The target is a ClpS core domain-containing adaptor protein from Bacteroidota: MDLNPEEQEIGKVDVLASKEHQIILHNDDVNTFDHVINCLIRYCEHTLEQAEQCAYIVHYKGKCVVKTGSFEDLEPRCTSLLKAGLSAELV

The starting binder is a nanobody: QVQLVESGGALVQPGGSLRLSCAASGFTVSDYVMRWYRQAPGKEREWVATIARGRGLTAYEDSVKGRFTISRDDARNTVYLQMNSLKPEDTAVYYCAKQPIYSGGGGGKISWGQGTQVTVSS

Structure prediction before any mutation:
């Protein structure tokens, strides 16, 4: 019995979907640098240096990709950032 | 000119439901993080719910999670708050808020509506 193309296609889509997502943090000027940094460390597992760099980029360039990964991994992280008052977006 | 107009507040009995509306003009709601806040007499304004820009991921304050649902109708440029299983402690003025986006000039500010009164009492 040959493999069902739908089953193979579903498997490919799952792998591609897990690689396609990003959390983007947008600057809103409402949140302090310290708060942004602490949130990135806590919810995106940044080192202090990564969080400081992202906060700088967000402030001066308007946005920064702060995490990439599967939807499964990123959804709860993005939800936590939103709950903390940040302008996060999952794409 | 950015404008937010809340409506739908009413007097309801405990256990009841209400849907609040926030009609927006001067901007596209799906381009911004939109939030609901509430303020009870003698208390500070507190965050209730958030809907993210774009795909619209949502987040809720713990005391309302499972009872309240924030949503958005992009065609009507309107944000909603569906409130179920209402309790007396939900009594407050409810405010819709637009989170600013940095525009290169600095000075972003949250935009607020006038609020709509929700009263939950027997």
């Amino acid at each position: 019995m040959d493999l069902n193309p739908e089953e193979q296609e579903i498997g490919k889509v799952d792998v591609l979907a897990s690689k396609e997502h990003q959390i983007i943090l947008h600057n809103d000027d409402v949140n302090t640098f310290d708060h942004v940094i602490n949130c990135l460390i806590r919810y995106c597992e940044h080192t202090l240096e990564q969080a400081e760099q992202c906060a700088y980029i967000v402030h001066y360039k308007g946005k920064c990709v702060v995490k990439t990964g599967s939807f499964e991994d990123l959804e709860p992280r993005c939800t936590s950032l939103l709950k903390a008052g940040l302008s996060a977006e999952l794409v | 000119q950015v404008q937010l107009v809340e409506s739908g507040g009413a007097l309801v009995q405990p256990g009841g439901s209400l849907r609040l509306s926030c009609a927006a003009s001067g901007f596209t709601v799906s381009d911004y993080v939109m939030r609901w806040y509430r303020q009870a007499p003698g208390k500070e304004r507190e965050w209730v719910a958030t809907i993210a820009r774009g795909r619209g991921l949502t987040a809720y304050e713990d005391s309302v999670k499972g009872r309240f649902t924030i949503s958005r109708d992009d065609a009507r440029n309107t944000v909603y708050l569906q409130m179920n299983s209402l309790k007396p402690e939900d009594t407050a003025v409810y405010y819709c808020a637009k989170q600013p986006i940095y525009s290169g000039g600095g000075g972003g500010k949250i935009s607020w509506g006038q609020g709509t009164q929700v009263t939950v009492s027997s």

The site spans a target helix carrying E75, C78, T79, L82 and K83, the loop and strand from G85 to L90, and a neighboring patch around H26, D28 and V30. Numbering runs sequentially along each chain, with no antibody scheme. Nothing here is measured: every structure and outcome is a prediction. Each round makes substitutions in the best nanobody so far, called the reference.

Round 1 is P100R+G106D+G108R, all in CDR3. P100 rests against the target's D28 and V30, while both glycines graze D29. For this variant, predicted binding strength shrinks, and the starting design stays. No reliable pose emerges, so losing the proline's fit is only one possible cause.

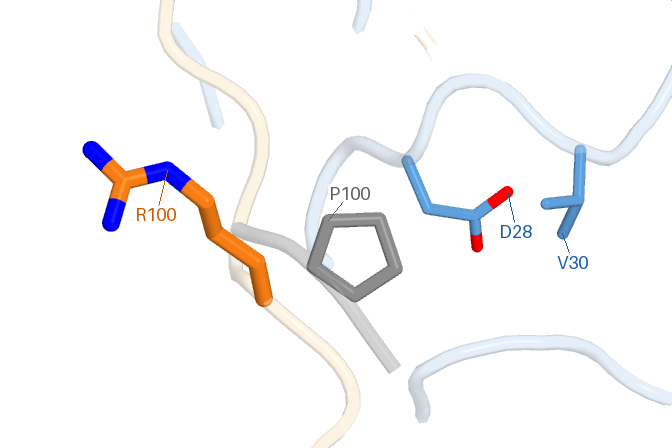
P100R beside target D28 and V30, with the old side chain gray, the new one orange and target residues blue. In every panel, a dashed line is a polar contact in that particular model; the text follows the consensus of the predictions, so the two can differ.

Round 2 tries K109Y+I110E. K109 has no lasting contact, and I110 leans on the target's V30. As far as predicted binding goes, the pair is beneficial and becomes the reference. Neither new residue holds on to the target, although the binder's V33 now reaches target L82. The benefit may be indirect.

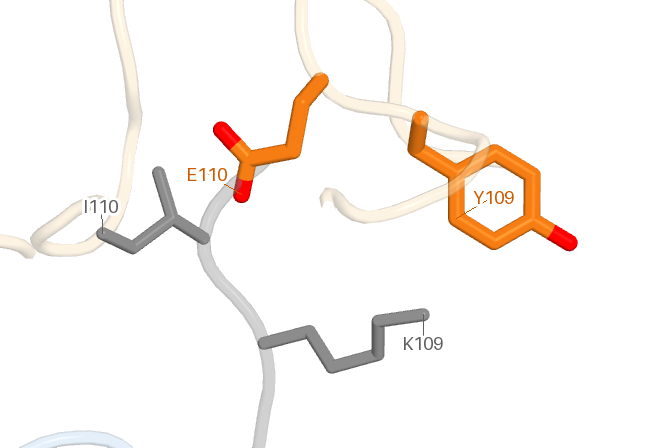
K109Y+I110E, with the old binder laid onto the new pose and no target residue close enough to draw.

Round 3 moves to CDR2 with R55Y+L57Q. R55 lies against target L90 and hydrogen-bonds to its backbone, while L57 nestles among E75, C78 and L82. Applied to this binder, the pair is predicted to be strongly detrimental, and is dropped. Y55 meets target F71 instead. Q57 still touches C78 and L82 and hydrogen-bonds to T79 and the E75 backbone, but the binder's V33 loses L82. New hydrogen bonds may be poor compensation for a leucine on this greasy patch, though either substitution could be responsible.

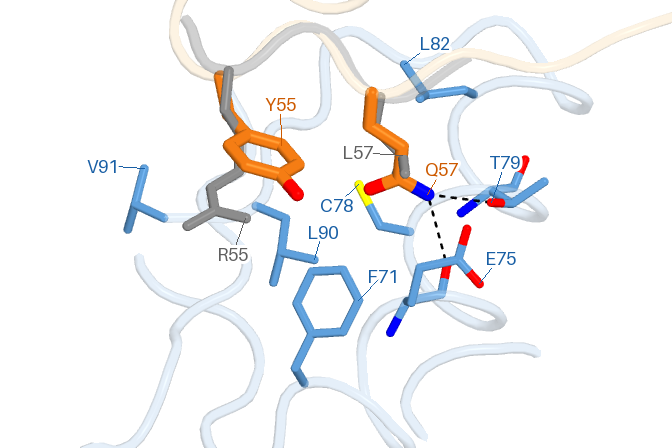
R55Y+L57Q among target F71, E75, C78, T79, L82 and L90.

Round 4 is R55G+Y102W. R55 holds target L90 as before, and Y102 has no settled partner in this reference. Modelled binding strength shrinks sharply, so the reference stands. With no dependable pose, contacts cannot say whether the flexible glycine or the bulky tryptophan is at fault.

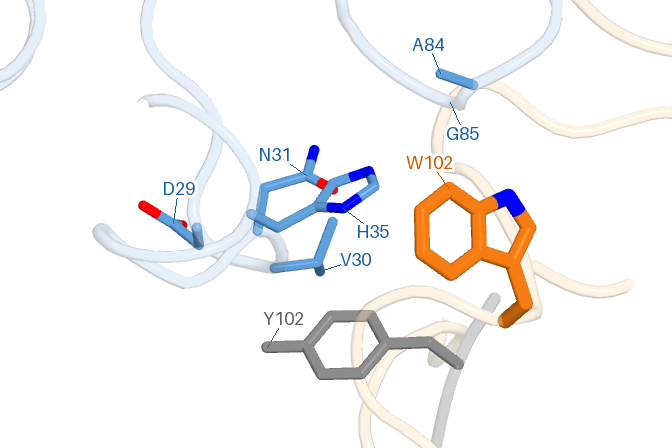
Y102W with target D29, V30, N31, H35, A84 and G85.

Round 5 combines R35Y+R53K+A59L. R35 hydrogen-bonds to the target backbone at L82, G85 and L86. R53 lies against H26 and forms a salt bridge with E89, and A59 touches L82 and K83. For computed binding, the trio is highly detrimental and is discarded. Its pose is uncertain. Arginine can donate hydrogen bonds to several carbonyls at a helix end, which tyrosine cannot, so that loss plausibly contributes.

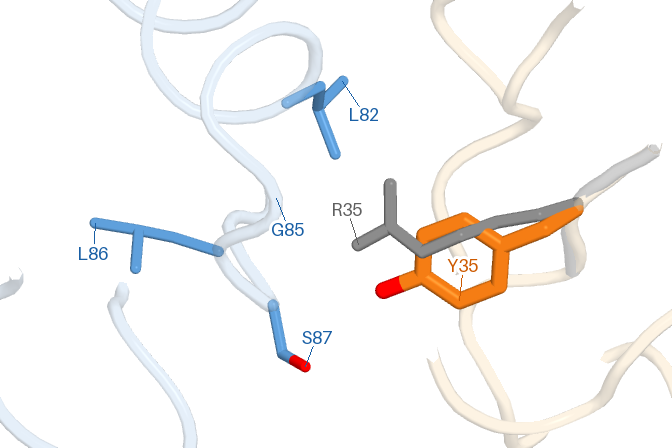
R35Y laid onto the earlier design's pose, by target L82, G85, L86 and S87.

Round 6 brings V33A+R55Q+Q99E. V33 contacts target L82 and S87, R55 binds the L90 backbone, and Q99 skims D29 and V30. These substitutions are predicted to be beneficial for binding and are carried forward. All three new residues touch the target only lightly: A33 at S87, Q55 around L90, and E99 at D28 and D29. The binder also loses R53's salt bridge, R35's packing against G85 and A59's against K83. The contacts do not explain the gain.

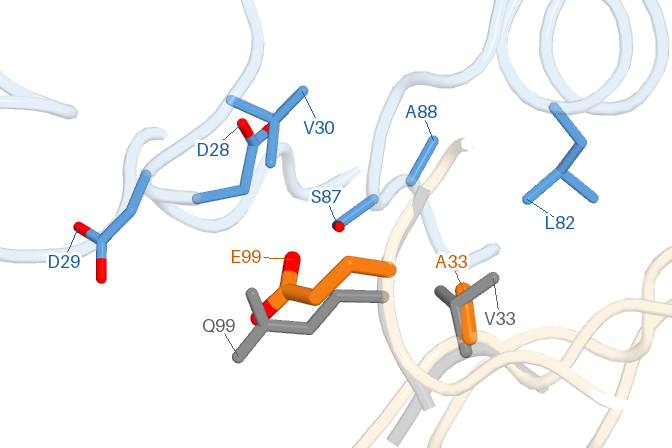
V33A and Q99E with target D28, D29, V30, L82, S87 and A88.

Round 7 tests Y102M, where the tyrosine now rests on target V30. For this variant, expected binding strength falls, and tyrosine stays. M102 finds no stable contact, even as the binder's R35 regains its packing against target G85. A flat ring may cover the valine better than a flexible chain does.

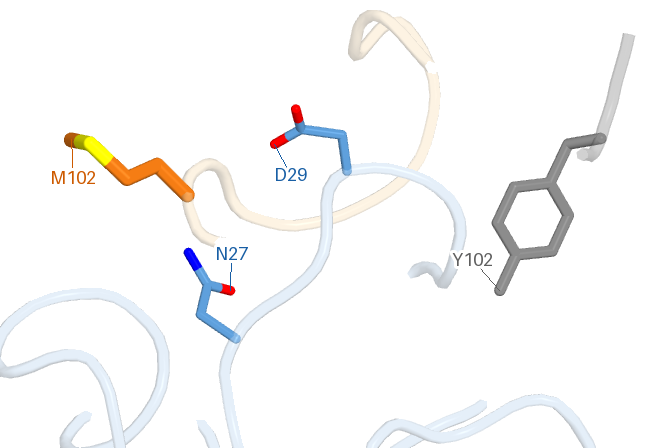
Y102M near target N27 and D29, with the old binder laid onto the new pose.

Round 8 is R53K+L57A. R53 hydrogen-bonds to target H26 and lies against E89, while L57 touches E75, C78, L82 and L90. As far as modelled binding goes, the pair is very detrimental and is set aside. No trustworthy pose results. Lysine preserves the charge, so the likely costs are arginine's shape and hydrogen bonding, leucine's hydrophobic bulk, or both.

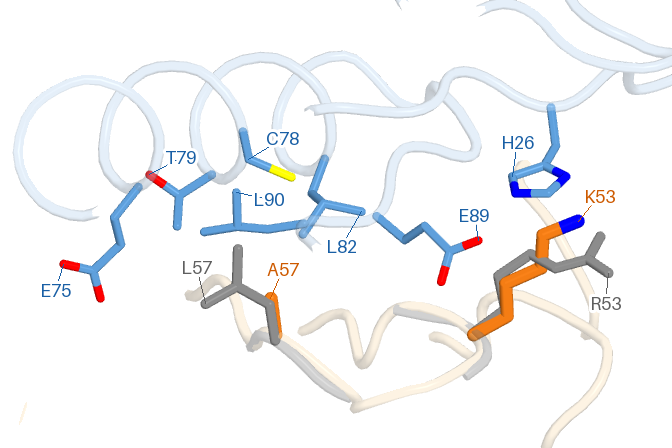
R53K+L57A laid onto the earlier design's pose, with target H26, E75, C78, L82, E89 and L90.

Round 9 tries R53N+L57M+A59M. R53 and L57 have the same partners, and A59 sits against target T79 and L82. The combination is predicted to be severely detrimental to binding, leaving the reference unchanged. Again the pose is unresolved. Asparagine may be too short to replace arginine, or the methionines may fit poorly against the helix.

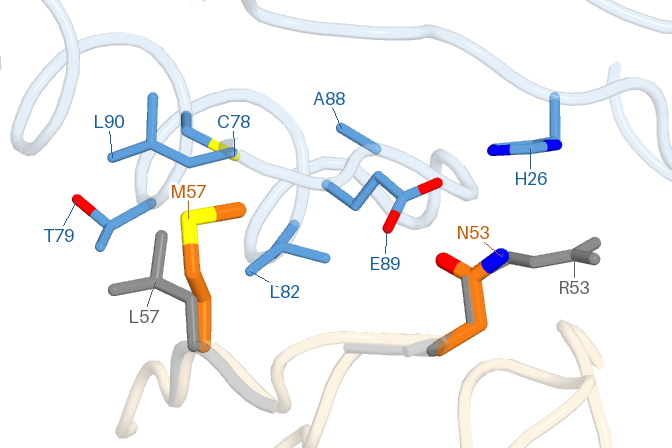
R53N and L57M laid onto the earlier design's pose, with target H26, C78, T79, L82, E89 and L90.

Round 10 makes Y102W by itself, replacing the tyrosine on target V30. Predicted binding strength drops steeply, and Y102 remains. Tryptophan still contacts V30, so touching that residue is not enough. Taken with methionine's result, this suggests a preference for tyrosine's particular size or its hydroxyl.

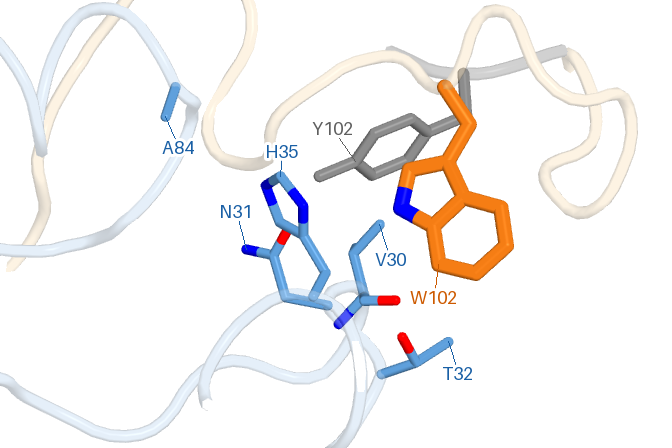
Y102W with target V30, N31, T32, H35 and A84.

Round 11 is G54N, at a CDR2 glycine that just brushes target E89. In terms of predicted binding, G54N is beneficial and joins the reference. N54 lies against E89 and hydrogen-bonds to it. The amide probably helps by offering the carboxylate a donor where glycine has no side chain at all.

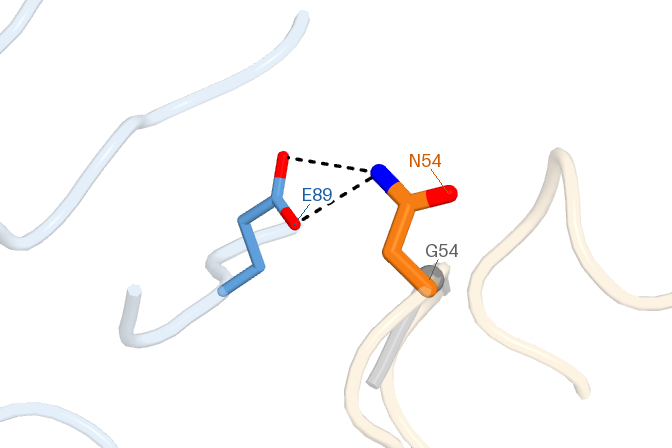
G54N beside target E89.

Round 12 tests E99R+P100R. E99 sits near the like-charged target D29, and P100 rests on D28 and V30. Applied to this binder, the pair is expected to be strongly detrimental to binding, and is not kept. No convincing pose appears. Positive charges look attractive beside an acidic loop, but both variants containing P100R lose ground, hinting that proline's compact, rigid shape matters more.

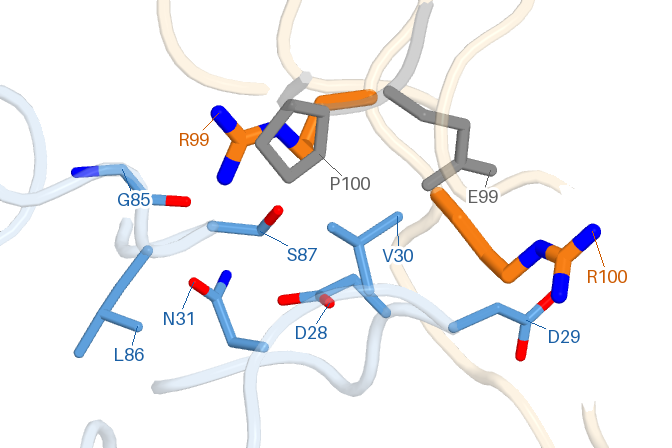
E99R+P100R laid onto the earlier design's pose, near target D28, D29, V30 and G85.

Round 13 is A33N, in CDR1, where alanine contacts target S87. For this variant, computed binding strength grows, making it the reference. N33 keeps the S87 contact and adds a hydrogen bond to the backbone of A88. A short amide seems well suited to an available backbone group on this strand.

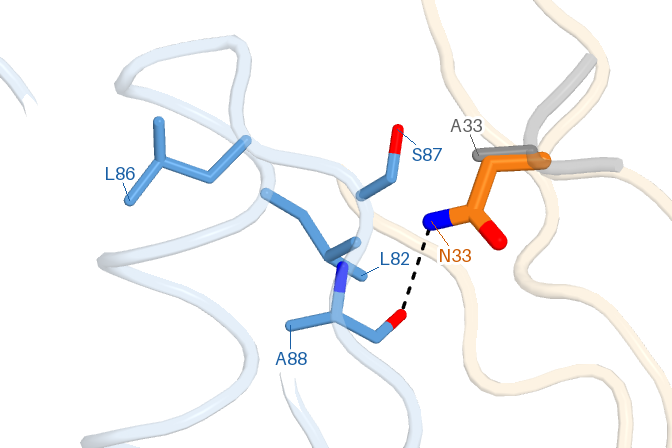
A33N with target L82, L86, S87 and A88.

Round 14 tries R35K+G106R. R35 now hydrogen-bonds to target S87, and G106 has no regular partner. As far as predicted binding goes, the pair is detrimental and is left behind. K35 only grazes target G85, as R106 does D29. The binder's E99 picks up a hydrogen bond to S87, but N33 loses its packing there and Y102 leaves V30. Lysine may be unable to reproduce arginine's hydrogen-bond geometry, though G106R could share the blame.

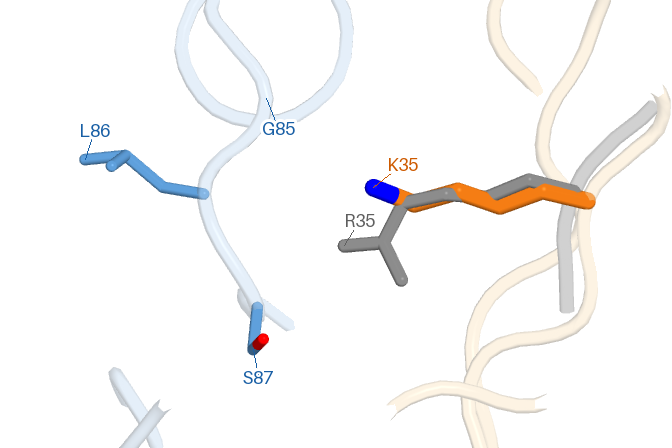
R35K with target G85, L86 and S87.

Round 15 makes N33M, replacing the asparagine that touches target S87 and bonds to the A88 backbone. It is predicted to be highly detrimental to binding, so N33 stays. Methionine lies against L86 and S87, and the binder's T50 gains contact with target L82, but the hydrogen bonds from positions 33 and 35 disappear. Extra hydrophobic contact apparently cannot replace them.

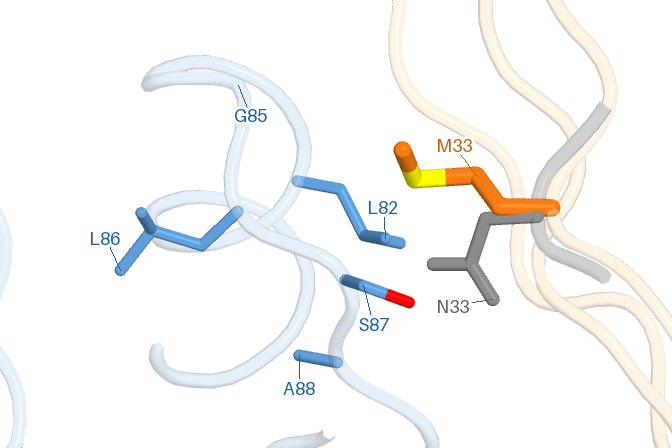
N33M with target L82, G85, L86, S87 and A88.

Round 16 is Q55R, restoring the starting residue where glutamine lightly touches target L90. Modelled binding strength shrinks, and Q55 is retained. Arginine recovers its hydrogen bond to the L90 backbone, so the contacts do not account for the decline. Pinning down a long, charged side chain may cost more than that bond returns.

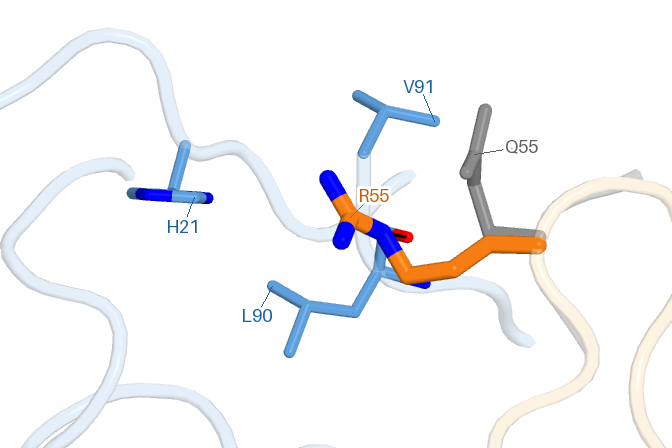
Q55R with target H21, L90 and V91.

The best design overall is the reference from round 13, carrying V33N+G54N+R55Q+Q99E+K109Y+I110E. It is predicted to bind far better than the start, with a confidently modelled interface.

Its sequence is: QVQLVESGGALVQPGGSLRLSCAASGFTVSDYNMRWYRQAPGKEREWVATIARNQGLTAYEDSVKGRFTISRDDARNTVYLQMNSLKPEDTAVYYCAKEPIYSGGGGGYESWGQGTQVTVSS

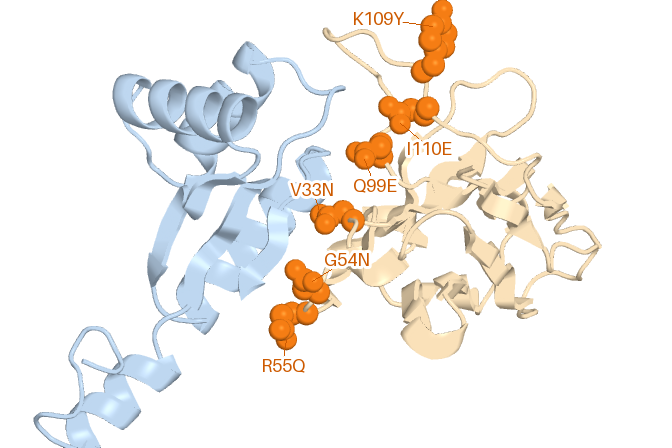
The whole final complex, with the target pale blue, the binder pale orange and side chains that differ from the start as orange spheres.

The predictions favor a binder that meets this target's helix mainly with hydrophobic side chains and its strands with hydrogen bonds. On the helix, the binder's L57, A52 and A59 surround target L82, while W47 and acidic D62 engage K83. Along the strand, short amides do well: N33 for the target's A88 backbone and N54 for E89, each supported by a single substitution. Arginines at binder positions 35 and 53 supply hydrogen bonds to S87 and H26, and glutamine is preferred to arginine at 55. Over target V30, the favored cover is P100 and Y102.

The predictions argue against methionine at 33 and against methionine or tryptophan at 102. They also discourage replacing R35, R53, L57, A59 or P100, although those positions change only in combinations, so their individual importance is inferred. Adding arginines to CDR3 near the acidic loop brings no predicted gain in any combination tried. At this site, the fit of a side chain appears to count for more than its charge or an extra contact alone.